Binder mutations against a four helix bundle protein

The target is a four helix bundle protein: MPAQSFENLVVWQKAHQYVLCIYRITKGFPKDELFALVNQMRRASASITANIAEGFVREGQKDKLHFYNISQGSLEETKNFIILSKDLGYMSKENKTQLLAQACEVGRLLNAYRQGLMKYY

The starting minibinder is: SDSEKMALIYNKKFNLKVIRLAQRAEEDGDEDAEEELAEILKGFTRKQRKRLYSQVLLQIFGVGDEVIDMLAKIFKRVDEEEDDDDDDD

The two are predicted to dock like this:
């Protein structure tokens, strides 16, 4: 029996590390943001990996692209919040730079997959 | 056996082998790697090849777009050769 898991996917692994970094860094945000900005950032970041996992099990190109497009959109949403968090003074320049670099890598992998599907599928 | 082929499609080592053969074919001009990959793919049905292709793409890391072009080219070639055989000529 094949034992397959999205946990073995490079794109998922990179996205998962990005999500973990967002959770870690947002722990230092002001307490009054817990149910506001922190909640929004964590929701958007968790959506990235959740939609990769969903796209993994879908069989058709249209369904796979649907979930991977949602994942890409959630990734861009997290970039927006990272920029906001730095400008509000909740996040250091170093943390912003780290997170945006990780987001860029995840985005490149998502885009390569989406474009690659269209080359054959 | 369909079960064995589905196991291969989702096997990370096999996915990486497929990538490396396409990479050798493109980056090194390795015609033997291209033919090896084509022969491997002939062992799958068209539906299985589509599933394999999408799985392989999810494992891709550190290769350029030209390697993905080569991968798609070889998959298309096998599909096209299958169509010619189906014409029963």
């Amino acid at each position: 029996m094949p034992a397959q898991s999205f946990e073995n996917l490079v794109v998922w692994q990179k996205a998962h590390q990005y999500v973990l970094c967002i959770y870690r860094i947002t722990k230092g945000f002001p307490k009054d943001e817990l149910f506001a900005l922190v909640n929004q950032m964590r929701r958007a970041s968790a959506s990235i990996t959740a939609n990769i996992a969903e796209g993994f099990v879908r069989e058709g190109q249209k369904d796979k692209l649907h979930f991977y497009n949602i994942s890409q959109g959630s990734l861009e949403e997290t970039k927006n919040f990272i920029i906001l968090s730095k400008d509000l003074g909740y996040m250091s320049k170093e943390n912003k730079t780290q997170l945006l670099a990780q987001a860029c890598e995840v985005g490149r992998l998502l885009n390569a997959y989406r474009q690659g599907l269209m080359k054959y599928y | 056996s369909d079960s064995e082929k589905m196991a291969l499609i989702y096997n990370k080592k096999f996915n990486l082998k497929v990538i490396r053969l396409a990479q050798r074919a493109e980056e090194d001009g390795d015609e033997d790697a291209e033919e090896e990959l084509a022969e491997i793919l002939k062992g799958f049905t068209r539906k299985q090849r589509k599933r394999l292709y999408s799985q392989v793409l999810l494992q891709i890391f550190g290769v350029g777009d030209e390697v993905i072009d080569m991968l798609a080219k070889i998959f298309k070639r096998v599909d096209e050769e299958e169509d010619d055989d189906d014409d029963d000529d």

Everything said here about structures and binding comes from computational prediction, not measurement.

As a result of Arg49Phe, Lys50Leu and Gln59Asp in the starting binder, predicted affinity drops sharply. Lys50 originally rests against target Tyr120 and Tyr121, while the other two residues only graze the target. The variant has no reliable binding position, so the loss cannot be traced to one mutation.

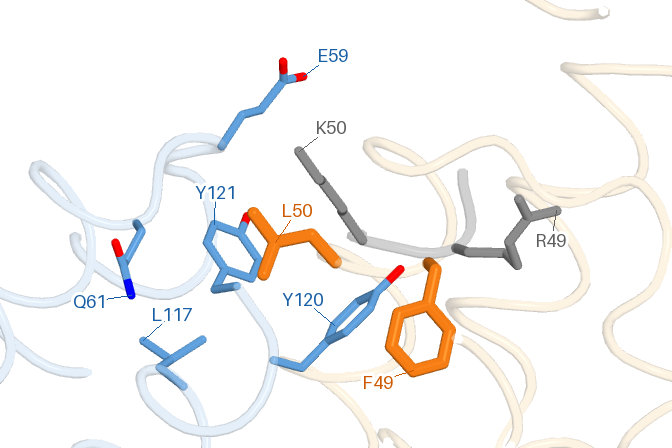
Lys50Leu and Arg49Phe overlaid on the starting pose near target Tyr120 and Tyr121, with old side chains gray, new ones orange and target residues blue. The close-ups each come from a single predicted structure, whose polar contacts are dashed; the text goes by what most predictions agree on, which may be fewer bonds.

The Tyr53Thr, Phe61Ile and Ile68Asp design is predicted to bind far more weakly than the parent, meaning the best design so far. The original residues cover target Gly116 and Tyr120, Val10, and Lys119, respectively. No dependable complex emerges, perhaps because trading two rings for smaller groups and adding a charge removes too much nonpolar surface.

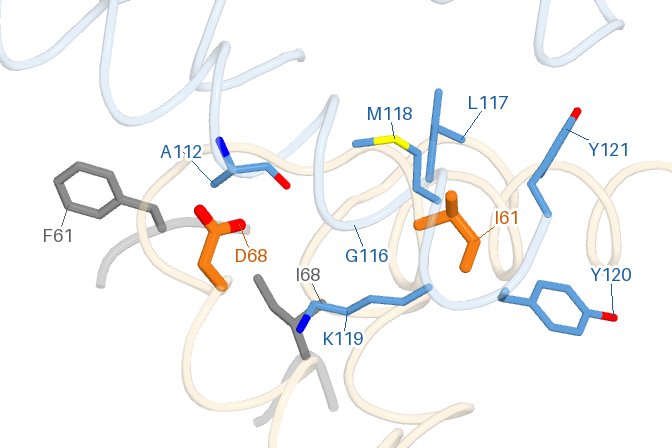
Phe61Ile and Ile68Asp overlaid on the parent's pose near target Ala112 and Lys119.

Arg51Tyr, Ile68Phe and Lys76Trp appear to impair modelled binding severely. In the parent, Arg51 forms a salt bridge with target Glu59, Ile68 touches target Lys119, and Lys76 hydrogen-bonds to that lysine's backbone. Bulky aromatics may fit these sites poorly, though their placement is uncertain.

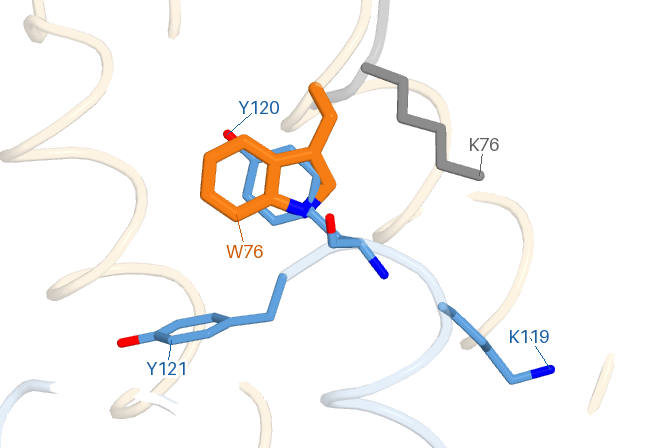
Lys76Trp overlaid on the parent's pose near target Lys119 and Tyr120.

With Tyr53Gln and Leu57Phe, predicted affinity falls steeply. Both original residues lie against target Gly116, where the absence of a side chain allows close approach. Losing one ring and adding another a turn away may spoil that fit, but no trustworthy pose confirms this.

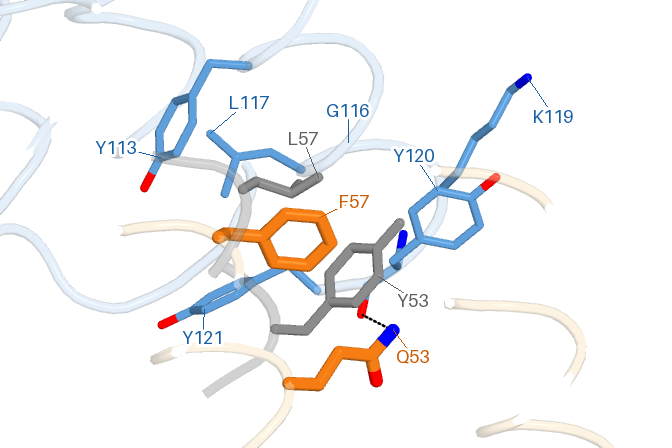
Leu57Phe and Tyr53Gln near target Tyr113, Gly116 and Tyr120.

Against the parent, the Arg49Met and Tyr53Phe design is expected to bind much more weakly. Arg49 only brushes target Tyr120, while Tyr53 donates a hydrogen bond to the target Gly116 backbone, which phenylalanine cannot do. Without a credible complex, the cause stays open.

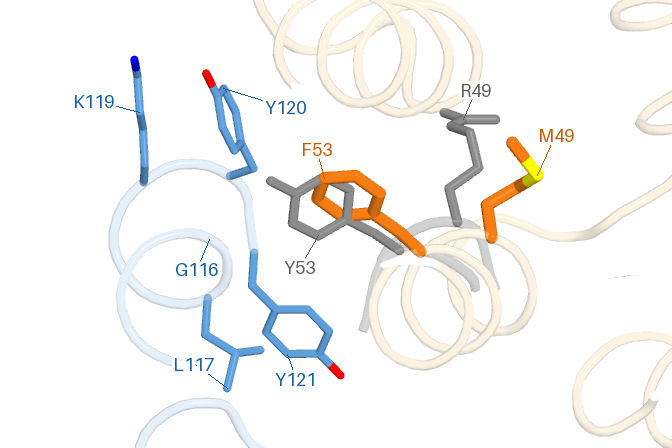
Tyr53Phe and Arg49Met near target Gly116 and Tyr120.

Tyr53Phe, Ser54Asp and Gln59Asn appear to improve predicted binding, and all three carry forward. Phe53 still covers target Gly116 and Tyr120, so the hydroxyl seems dispensable here. Ser54 touched target Lys64 and Tyr121, whereas Asp54 hydrogen-bonds to target Gln61 and meets Tyr113. Asn59 gains a hydrogen bond to the target Val10 backbone. These new bonds may outweigh the lost one.

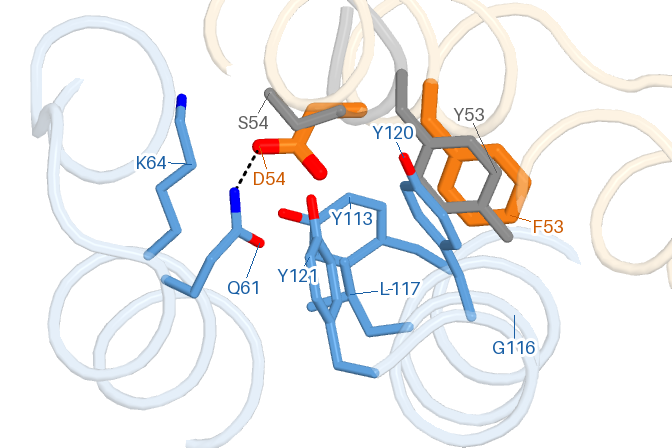
Tyr53Phe and Ser54Asp near target Gln61, Tyr113 and Tyr120.

As a result of Leu58Glu and Ile60Met, computed affinity decreases greatly, leaving no reliable pose. Ile60 is peripheral, but Leu58 nestles among target Leu9, Val11, Tyr68 and Tyr113. Burying a carboxylate in that largely nonpolar pocket is probably costly.

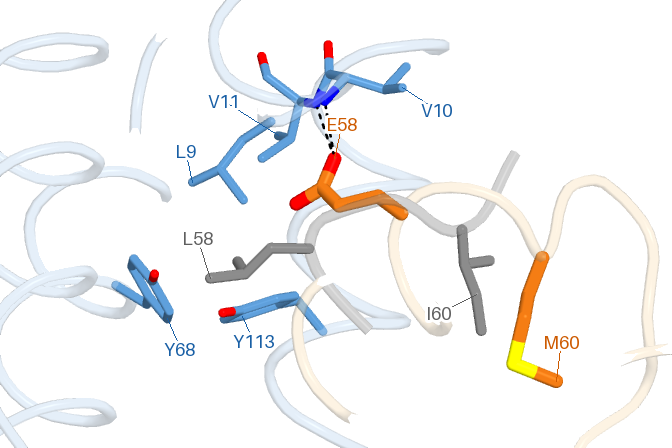
Leu58Glu and Ile60Met near target Leu9, Val11, Tyr68 and Tyr113.

The Gln55Val and Asp69Ser design is predicted to bind more tightly than the parent and replaces it. Val55 sits against target Phe56, which glutamine hardly reached. Ser69 still touches target Lys119 but gives up the salt bridge. Binder Arg51 also engages Phe56, and binder Lys47 pairs with target Glu59, so the gain may come from this patch.

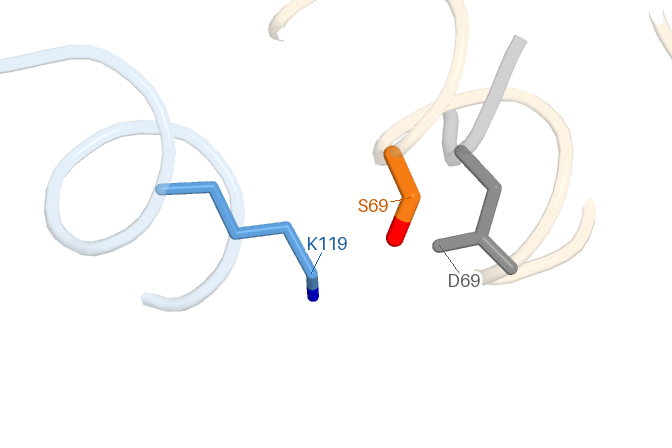
Asp69Ser beside target Lys119.

Arg51Gly, Phe53Ile and Lys76Tyr appear to weaken modelled binding drastically. Binder positions 51 and 55 let go of target Phe56, Ile53 misses target Gly116, and Tyr76 loses the hydrogen bond to the target Lys119 backbone. Any of these losses could contribute.

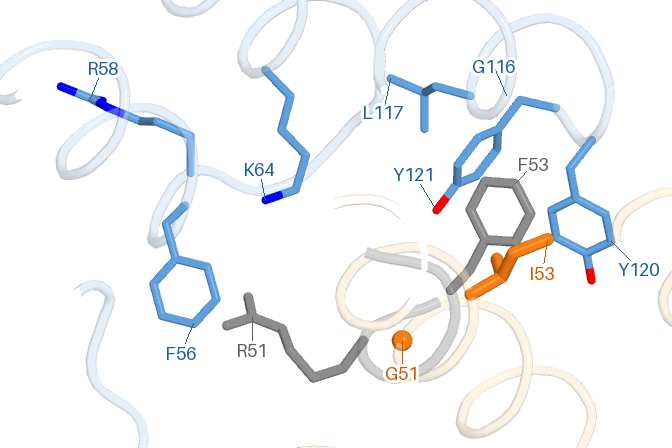
Phe53Ile and Arg51Gly near target Phe56, Gly116 and Tyr120.

Following Arg51Glu, Val55Ser and Leu58Gln, predicted affinity drops sharply. All three parent residues touch target Phe56, and none of their replacements does. Gln58 gains a hydrogen bond to target Tyr68, apparently too little to repay the lost nonpolar contact.

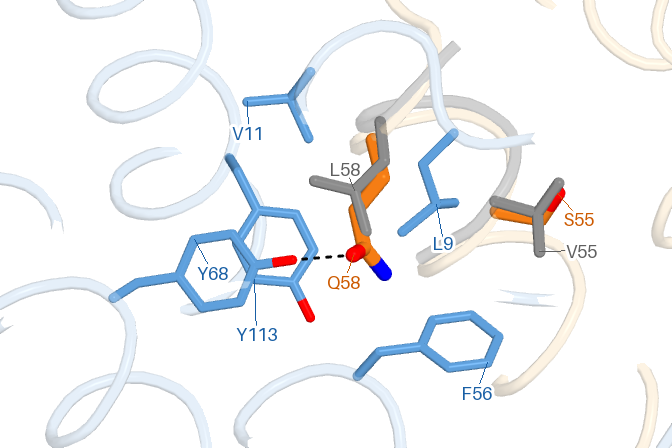
Leu58Gln and Val55Ser near target Leu9, Phe56 and Tyr68.

The Phe61Asp design is expected to bind more tightly and becomes the parent. In this binder loop, phenylalanine lay against target Val10, Lys14, Glu105 and Leu109. Aspartate keeps the Leu109 contact and forms a salt bridge with target Arg108, which seems to outweigh both the lost packing and the nearby negative charge of Glu105.

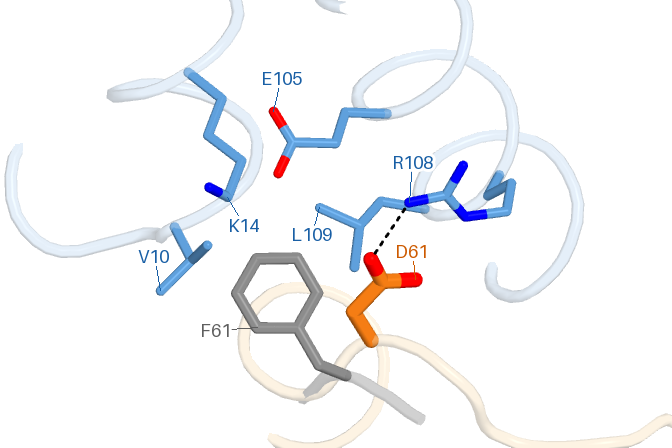
Phe61Asp near target Glu105, Arg108 and Leu109.

Phe53Tyr, Val55Thr and Ser69Asp appear to impair predicted binding. The hydrogen bond to target Gly116 and position 69's salt bridge with target Lys119 return. However, the more polar Thr55 scarcely reaches target Leu9 and Phe56, and binder Asp61 loses its pairing with target Arg108. The restored bonds apparently do not compensate.

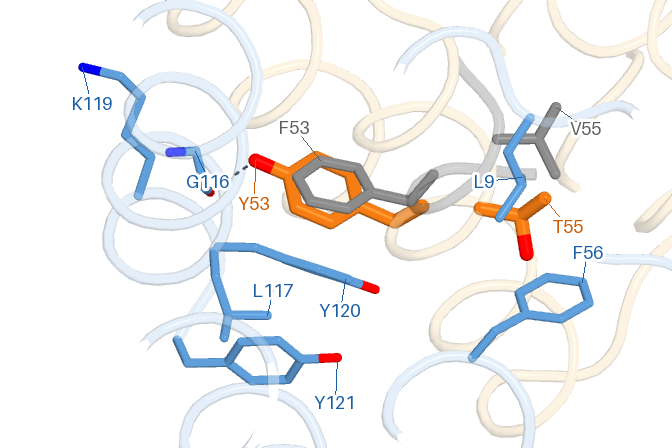
Phe53Tyr and Val55Thr near target Leu9, Phe56 and Gly116.

As a result of Arg51Lys alone, computed affinity decreases greatly. Arginine lies against target Phe56 and hydrogen-bonds to its backbone. The shorter lysine does neither here, yet stays near the like-charged target Lys64, suggesting that positive charge alone is not enough.

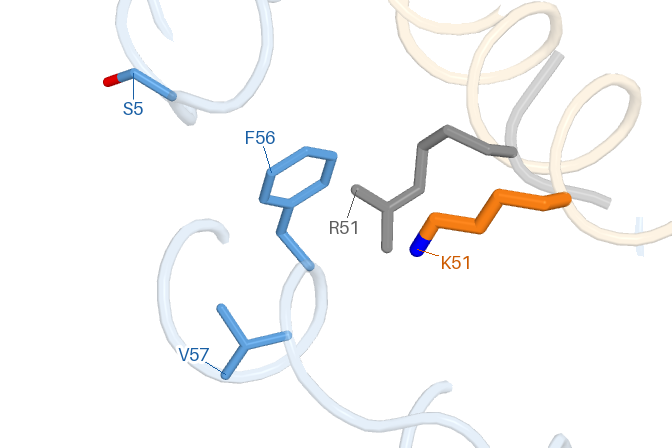
Arg51Lys near target Ser5, Phe56 and Val57.

Compared with the parent, the Phe75Asn design is predicted to bind far more weakly. Asparagine still touches target Tyr120 and adds a hydrogen bond to it, but binder Lys50, Ser69 and Lys76 lose interactions around target Lys119 and Tyr120. The phenyl ring may help hold this region together.

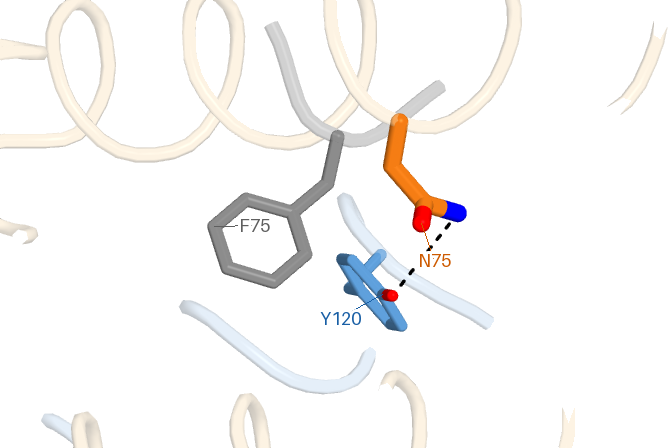
Phe75Asn beside target Tyr120.

Phe53Leu appears to damage modelled binding severely. Leucine reaches target Tyr120 but not Gly116, just as isoleucine did, and binder Lys50 and Asp79 no longer lie against Tyr120. A flat ring probably covers the glycine better than a branched side chain does.

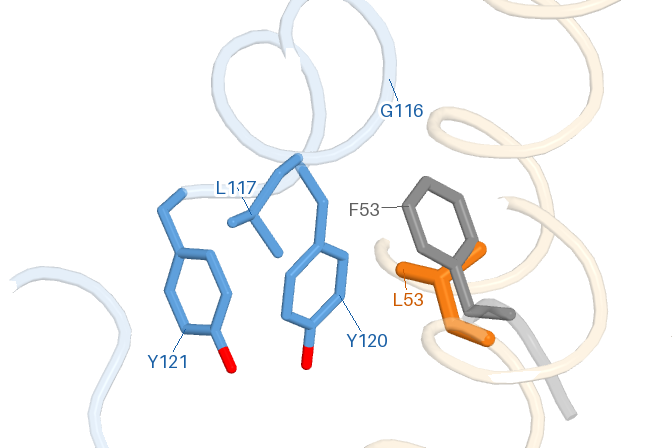
Phe53Leu near target Gly116 and Tyr120.

With Arg49Trp, Asp61Trp and Lys76Val, predicted affinity falls steeply, and no dependable complex emerges. Trp61 cannot form the salt bridge with target Arg108, and the Val76 side chain cannot hydrogen-bond to the target Lys119 backbone. Their share of the loss cannot be separated from that of the peripheral Arg49Trp.

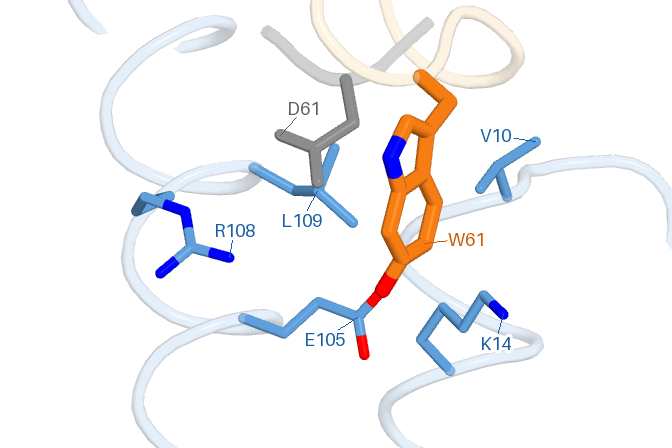
Asp61Trp near target Glu105, Arg108 and Leu109.

The Arg51Lys, Asp65Glu and Asp85Asn design is predicted to bind more tightly than the parent, and all three mutations are kept. This time Lys51 preserves arginine's interactions with target Phe56. The longer Glu65 retains the salt bridge with target Lys119 and also reaches Gln115, while Asn85 makes no lasting contact. Binder Lys12 additionally engages target Asn8 and Val10. The contacts do not explain why lysine behaves differently in this combination.

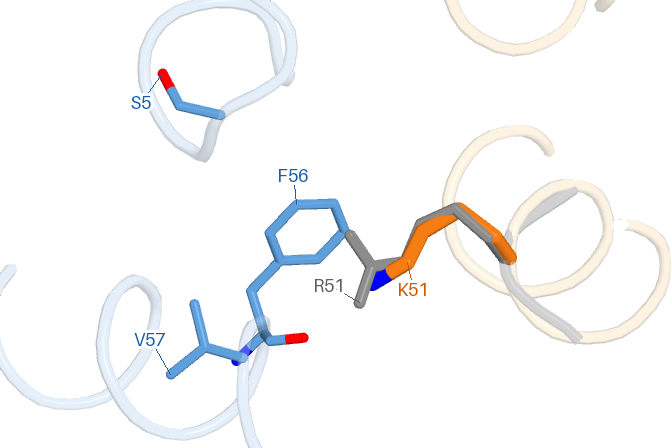
Arg51Lys near target Ser5, Phe56 and Val57.

This design is the best overall, with far better predicted binding than the starting binder. It carries Arg51Lys, Tyr53Phe, Ser54Asp, Gln55Val, Gln59Asn, Phe61Asp, Asp65Glu, Asp69Ser and Asp85Asn.

Its sequence is: SDSEKMALIYNKKFNLKVIRLAQRAEEDGDEDAEEELAEILKGFTRKQRKKLFDVVLLNIDGVGEEVISMLAKIFKRVDEEEDDNDDDD

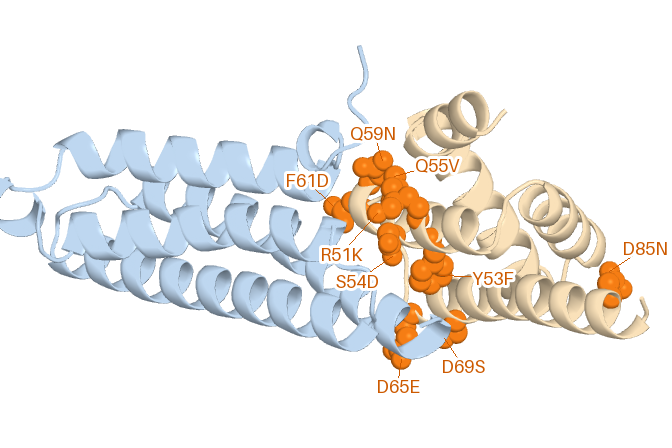
The whole final complex, with the target pale blue, the binder pale orange and the mutated side chains as orange spheres.

The predictions favor a binder that covers two largely nonpolar patches. At one, binder Leu58 and Val55 supply aliphatic side chains around target Leu9 and Phe56, supported by a long residue at 51 that reaches Phe56: arginine, or lysine when accompanied by Asp65Glu and Asp85Asn. At the other, aromatic rings at binder positions 53 and 75 meet target Tyr120, with 53 also covering Gly116.

Around these patches, the predictions favor well-matched polar groups: Asp61 opposite target Arg108, Asp54 among target Lys64, Tyr113 and Tyr121, an acid at 65 facing target Lys119, and Asn59 and Lys76 bonding to the target backbone. Of these, only Asp61 is tested alone. They disfavor polar replacements at binder positions 55, 58 and 75, loss of the ring at 53, and mutations that give up contact with target Phe56, even when a new hydrogen bond appears in exchange.